A binder for this site must cover exposed nonpolar side chains while accommodating the charged residues among and around them. The site is a patch of helices and loops on an archaeal methylated-DNA-[protein]-cysteine S-methyltransferase DNA binding domain-containing protein, and the binder is a nanobody of 123 residues.

Target sequence: MKHKTQFERDVLVATYRIPKGKLSTYKRIAMKIGRPKAYRAVANALHKNPLWPIIPCHRVVSSDGSFSGPKKGANARRNSLEKEGIPIIDGKAKITSQTLF

Starting nanobody: EVQLVESGGRLVRTGGSLRLSCAASGFTSNFFALGWFRQAPGKEREVVAAILRIIGHRWHADFVKGRFTISRDNAKNTVYLQMNSLKPEDTAVYYCAAVYSYSKSGGERIFYWGQGTQVTVSS

In silico complex, binder last:
Amino acid sequence: MKHKTQFERDVLVATYRIPKGKLSTYKRIAMKIGRPKAYRAVANALHKNPLWPIIPCHRVVSSDGSFSGPKKGANARRNSLEKEGIPIIDGKAKITSQTLF
Amino acid sequence: EVQLVESGGRLVRTGGSLRLSCAASGFTSNFFALGWFRQAPGKEREVVAAILRIIGHRWHADFVKGRFTISRDNAKNTVYLQMNSLKPEDTAVYYCAAVYSYSKSGGERIFYWGQGTQVTVSS
Repeated sequence: MKHKTQFERDVLVATYRIPKGKLSTYKRIAMKIGRPKAYRAVANALHKNPLWPIIPCHRVVSSDGSFSGPKKGANARRNSLEKEGIPIIDGKAKITSQTLF
Repeated sequence: EVQLVESGGRLVRTGGSLRLSCAASGFTSNFFALGWFRQAPGKEREVVAAILRIIGHRWHADFVKGRFTISRDNAKNTVYLQMNSLKPEDTAVYYCAAVYSYSKSGGERIFYWGQGTQVTVSS
């Protein structure tokens, strides 16, 4: 019980640190919090994020740049990330060494 | 029981300033965030600014950056919102909130809200 709560908190804190103009991936967040295999659980925690846009879950994408989850929420996150200056190509975020956090 | 009481809302002219206060009681320091939300008539409630306890950071929405500043006086258990350069678009009921990052089954709320205080900005 405490471990589940701490995991979700760690995901939110790691996501908060992603600056505007940068992005990360569920896999990288999982690695940063010491849970490298838990990237699906990271995605689930971020899709339940009660603190958007304070916790900028729109800055976290799949490793190929795709936006996971239901279409409506995925579109909103894509639009928000694009407004922050991340190029969107064929519906996917362009991941570069300069933008990857 | 968590209680949040806002005060300081009033009518001000465009370009004016106003400071909102939120007296907080009945909770421990295990919250994730303390913050200010607002709701204009016919619109969804939106977050304005927050203090994130674990990180110690102050967060402000882009639409208020440079104009509004959140602060906290721990000795008085009071959260403030300093509002400068007010615009008619800032007209809303402003709510103080304590926010928790999770909810247990059958238990804790994620949000605790104050009653709200009306801010009206006229030309």

All structures and outcomes here come from computation, not from laboratory measurement. Residues are numbered sequentially along each chain, not by an antibody convention. Each mutant is made from and compared with the best design so far, called the parent.

## Mutant 1: H57W/S101Y

H57W/S101Y is a predicted regression from the parent. The binder's His57, in CDR2, lies against target Tyr16 and hydrogen-bonds to it, while Ser101, in CDR3, only grazes target Arg9, Leu12 and Pro50. The mutant cannot be placed reliably on the target, and either enlargement could be responsible.

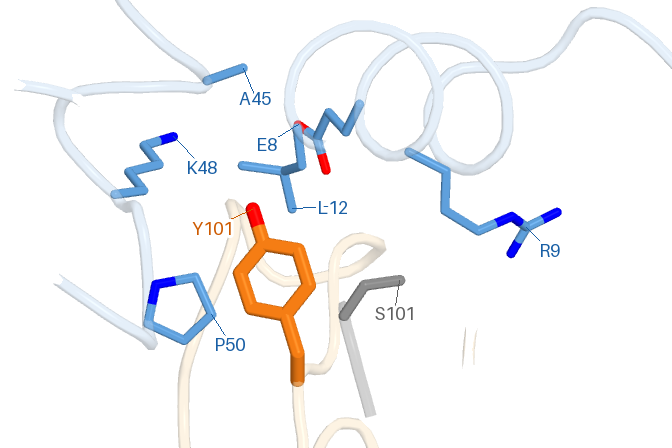
S101Y near target Glu8, Arg9, Leu12 and Pro50, with the old side chain gray, the new one orange and target residues blue. In every panel, a dashed line is a polar contact in that particular model; the text follows the consensus of the predictions, so the two can differ.

## Mutant 2: H57F

For H57F, predicted affinity falls. Phenylalanine keeps an aromatic ring but cannot make histidine's hydrogen bond to target Tyr16, and no dependable binding mode emerges. Histidine's polarity or smaller size probably matters here.

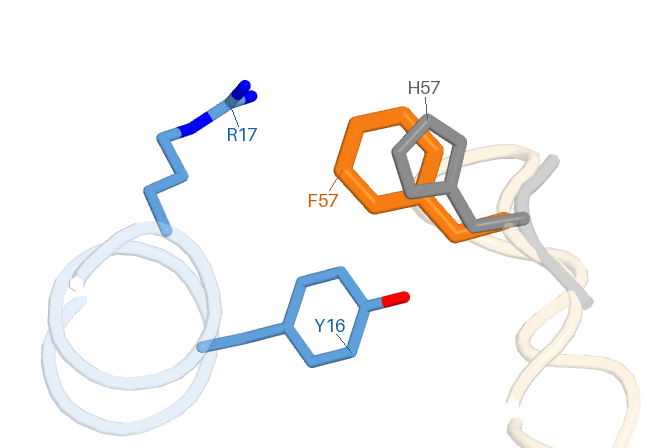
H57F laid onto the parent's pose, beside target Tyr16 and Arg17.

## Mutant 3: G106S

With G106S, the complex is expected to form about as readily as before. Neither glycine nor serine at this CDR3 position keeps a lasting contact with the target. The parent is retained.

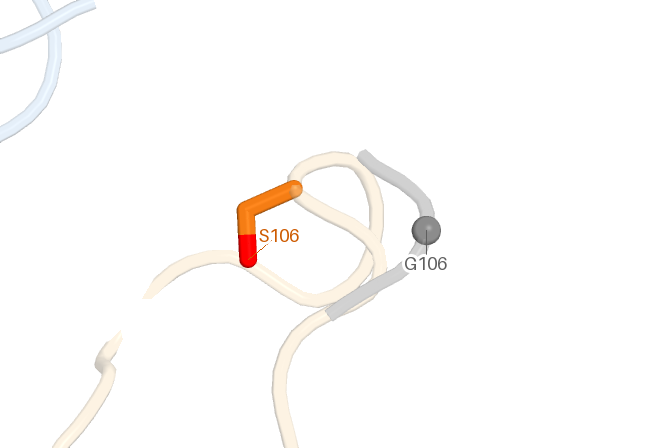
G106S, with the parent laid onto the new pose and no target residue close enough to draw.

## Mutant 4: F32L

The change F32L tightens the binder's modelled grip. In CDR1, Phe32 rests against target Leu12, Leu51 and Ile55; leucine keeps Leu51 and trades the others for Arg9. The backbone of binder Asn30 also gains a hydrogen bond to that arginine, and binder Tyr102 meets target Ala45. The smaller side chain may let the surrounding loops settle closer. This mutant becomes the parent.

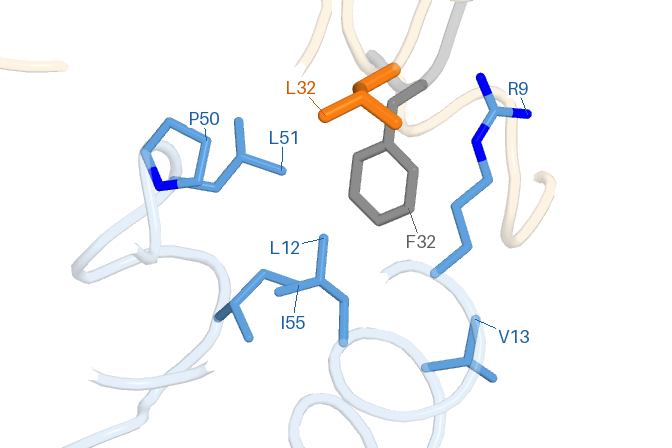
F32L among target Arg9, Leu12, Leu51 and Ile55.

## Mutant 5: V99L

V99L is probably a much worse binder, by prediction. Val99, in CDR3, sits against target Pro50 and Leu51, whereas the longer leucine hardly reaches them. The binder shifts, its Leu32 exchanges target Arg9 and Leu51 for Pro50, and its Asn30 loses the hydrogen bond. A new bond from binder Arg109 to the Pro50 backbone evidently does not compensate.

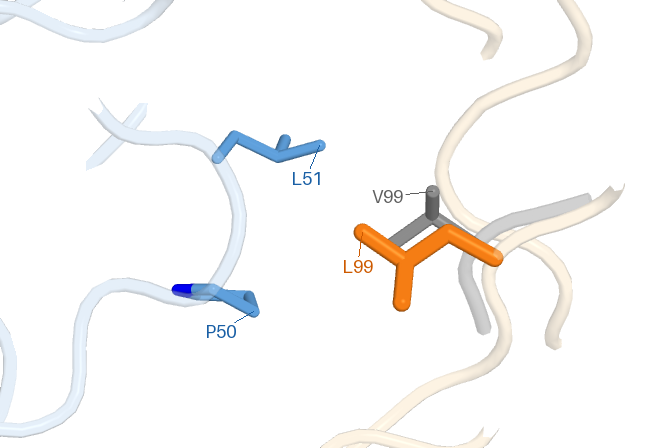
V99L beside target Pro50 and Leu51.

## Mutant 6: S29M

S29M is a computed step back from the parent. Neither residue at this CDR1 position steadily touches the target, yet the binder moves. Its Arg109 reaches target Pro50, while Asn30 and Leu32 let go of target Arg9. The effect appears indirect, and the contacts do not explain the movement.

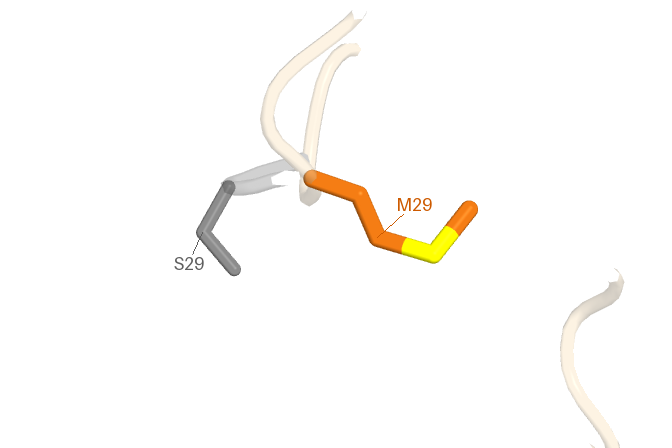
S29M, with no target residue close enough to draw.

## Mutant 7: L52F

For L52F, predicted affinity falls steeply. Leu52, in CDR2, touches both Tyr16 and Ile54 of the target. With phenylalanine there is no trustworthy placement, which suggests that a flat, rigid ring cannot replace the branched chain, although both are nonpolar.

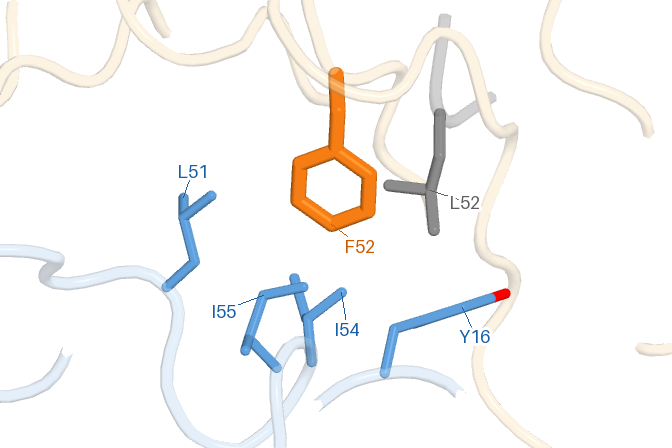
L52F near target Tyr16, Leu51, Ile54 and Ile55.

## Mutant 8: L52N

With L52N, the complex is expected to form far less readily. Asparagine is close to leucine in size, but would bring a polar amide to the surface of target Tyr16 and Ile54, and the binder's position becomes uncertain. Taken with L52F, this suggests that both shape and nonpolar character are needed.

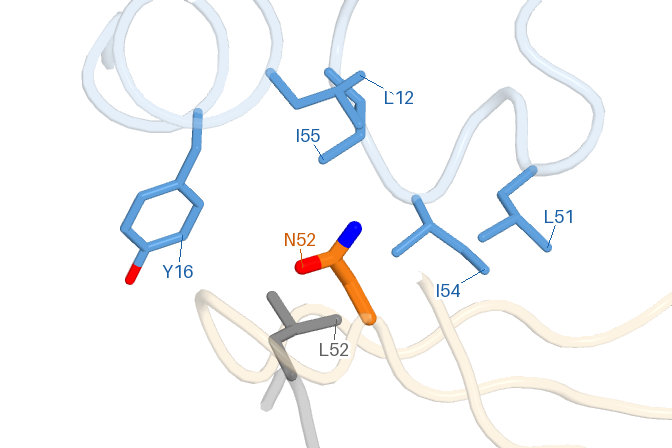
L52N near target Leu12, Tyr16 and Ile54.

## Mutant 9: R53W

The change R53W loosens the modelled grip. Arg53, in CDR2, lies near the like charge of target Arg9; tryptophan removes that pairing but finds no stable contact. Binder Asn30 and Leu32 lose their hold on Arg9, and framework Val47 leaves target Pro53. These losses seem to outweigh the gains, which include a hydrogen bond from binder Tyr102 to target Lys48.

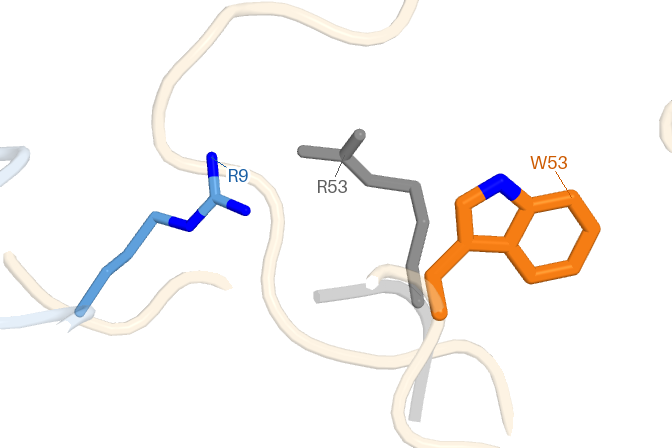
R53W beside target Arg9.

## Mutant 10: R109Y

R109Y is predicted to be a better binder. Arg109, in CDR3, has no lasting partner, whereas tyrosine lies against target Lys48 and Pro50. An uncharged ring plausibly suits the proline and the hydrocarbon stem of the lysine. The binder shifts and gains a hydrogen bond from its Gly107 backbone to target Glu8, while its Asn30 and Ile54 leave target Arg9 and its Tyr102 leaves Glu8. This mutant becomes the parent.

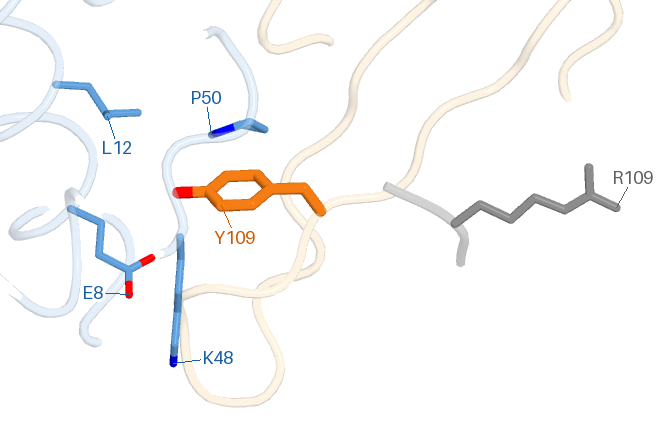
R109Y near target Lys48 and Pro50, with the previous parent laid onto the new pose.

## Mutant 11: L52M/Y109L

L52M/Y109L is a large predicted regression. It alters two of the binder's footholds, Leu52 on target Tyr16 and Ile54, and Tyr109 on target Lys48 and Pro50. Both replacements are nonpolar, yet no reliable complex results. Their separate effects cannot be told apart.

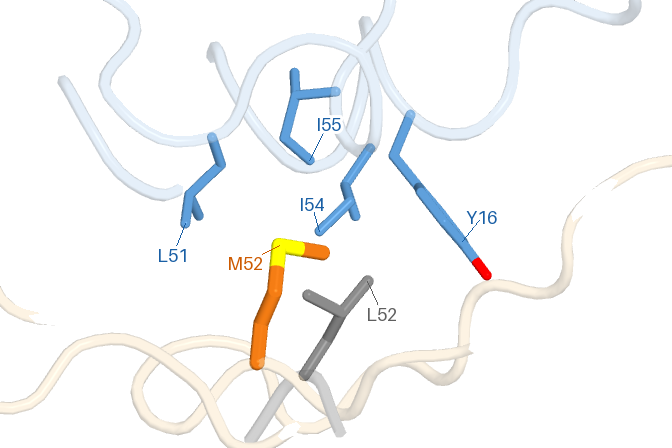
L52M near target Tyr16, Leu51, Ile54 and Ile55.

## Mutant 12: L52W

For L52W, computed affinity drops sharply. Leucine's contacts with target Tyr16 and Ile54 give way to an ill-defined complex. The indole is probably too bulky for a position that has accepted neither phenylalanine nor asparagine.

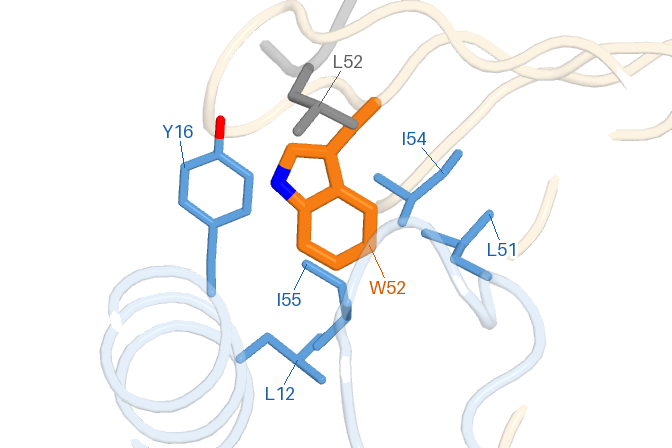
L52W near target Leu12, Tyr16 and Ile54.

## Mutant 13: V99W

With V99W, the complex is expected to form much less readily. In this parent, Val99 touches target Pro50. Tryptophan keeps that contact, hydrogen-bonds to the proline's backbone and reaches target Leu51, while binder Gly107 loses its bond to target Glu8. These contacts do not account for so large a loss, though the result with leucine also suggests limited room.

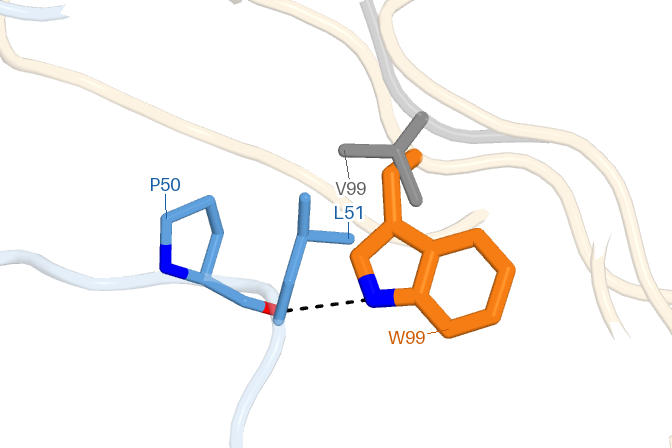
V99W beside target Pro50 and Leu51.

## Mutant 14: I54F/S101R

The changes I54F/S101R tighten the modelled grip. In CDR2, phenylalanine keeps isoleucine's contacts with target Leu12 and Val13 and extends to Leu51. In CDR3, Ser101 merely brushes target Thr5, whereas arginine forms a salt bridge with target Glu8, although it also nears the positive Lys48. Binder Gly107 loses its bond to Glu8. Broader nonpolar cover, charge pairing or both could explain the gain, and both changes pass into the parent.

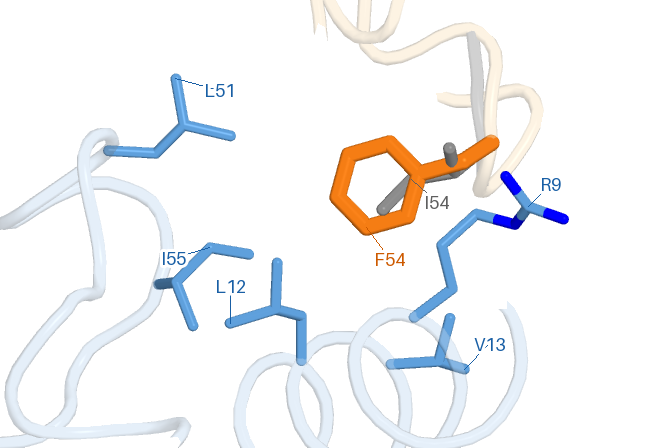
I54F among target Leu12, Val13 and Leu51.

## Mutant 15: G106S/G107S

G106S/G107S probably binds less well, according to the prediction. In CDR3, Ser106 skims target Glu8 where glycine had no steady partner, and Ser107 turns a faint contact with target Lys48 into a hydrogen bond. The loop may need glycine's flexibility more than the new bond. G106S alone is neutral in an earlier parent, which points tentatively to position 107 or to the combination.

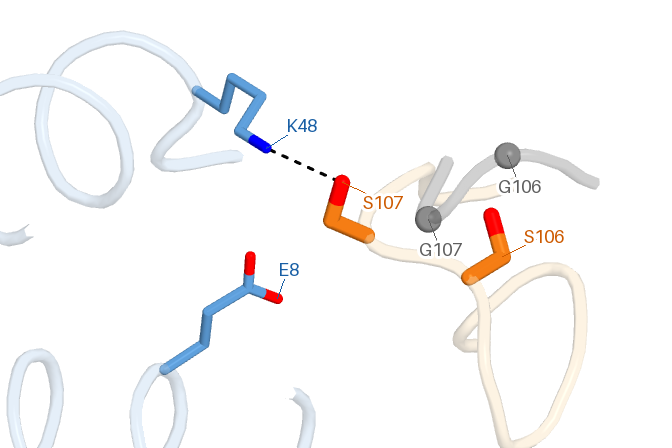
G106S/G107S near target Glu8 and Lys48.

## Mutant 16: R101T/Y109P

R101T/Y109P is a major predicted setback. Threonine gives up the salt bridge to target Glu8, and proline keeps target Pro50 but loses Lys48. Binder Ala33 and Phe111 also part from target Leu51 and Pro50, respectively, though binder Val99 gains Leu51. The lost charge pair, the lost aromatic ring and proline's constraint on the backbone may each contribute.

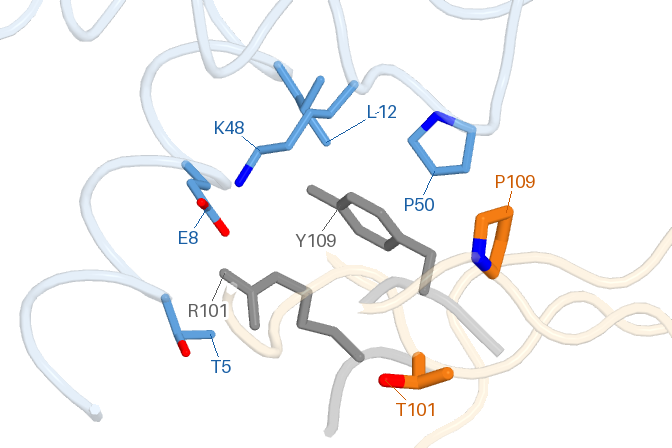
R101T/Y109P near target Glu8, Lys48 and Pro50.

## The resulting design

The best design is mutant 14, which carries F32L/I54F/S101R/R109Y. It is predicted to bind far better than the starting nanobody, and its interface is modelled with moderate confidence.

Final sequence: EVQLVESGGRLVRTGGSLRLSCAASGFTSNFLALGWFRQAPGKEREVVAAILRFIGHRWHADFVKGRFTISRDNAKNTVYLQMNSLKPEDTAVYYCAAVYRYSKSGGEYIFYWGQGTQVTVSS

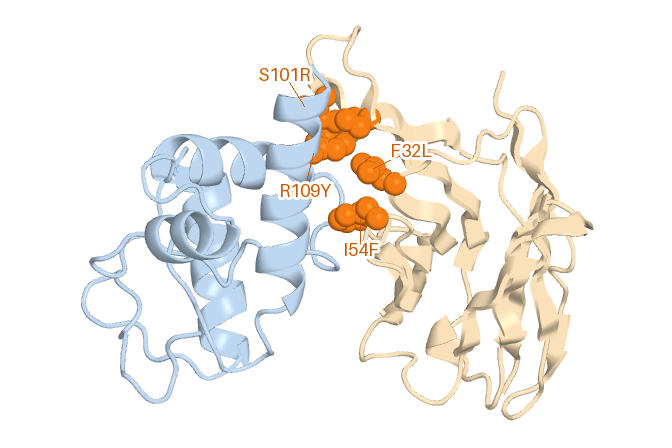
The final complex, with the target pale blue, the binder pale orange and the side chains that differ from the start as orange spheres.

The predictions favor a closely fitted nonpolar core. Binder Leu52, Ile55 and His57 gather around target Tyr16, while Val47 and Trp59 cover target Pro53 and Ile54. Binder Phe54 spans target Leu12, Val13 and Leu51, with Ala33 also on that last leucine, and binder Tyr109 and Phe111 meet target Pro50. Salt bridges complete the interface, from binder Asp62 to target Lys20 and from binder Arg101 to target Glu8.

In the binder, the favored choices are leucine at 32 and 52, histidine at 57, compact valine at 99, tyrosine at 109, and Phe54 with Arg101, introduced only as a pair. The predictions discourage replacing Leu52, enlarging Val99 or exchanging both Gly106 and Gly107 for serine. They also disfavor methionine at 29 and tryptophan at 53, where added nonpolar bulk finds no partner on the target.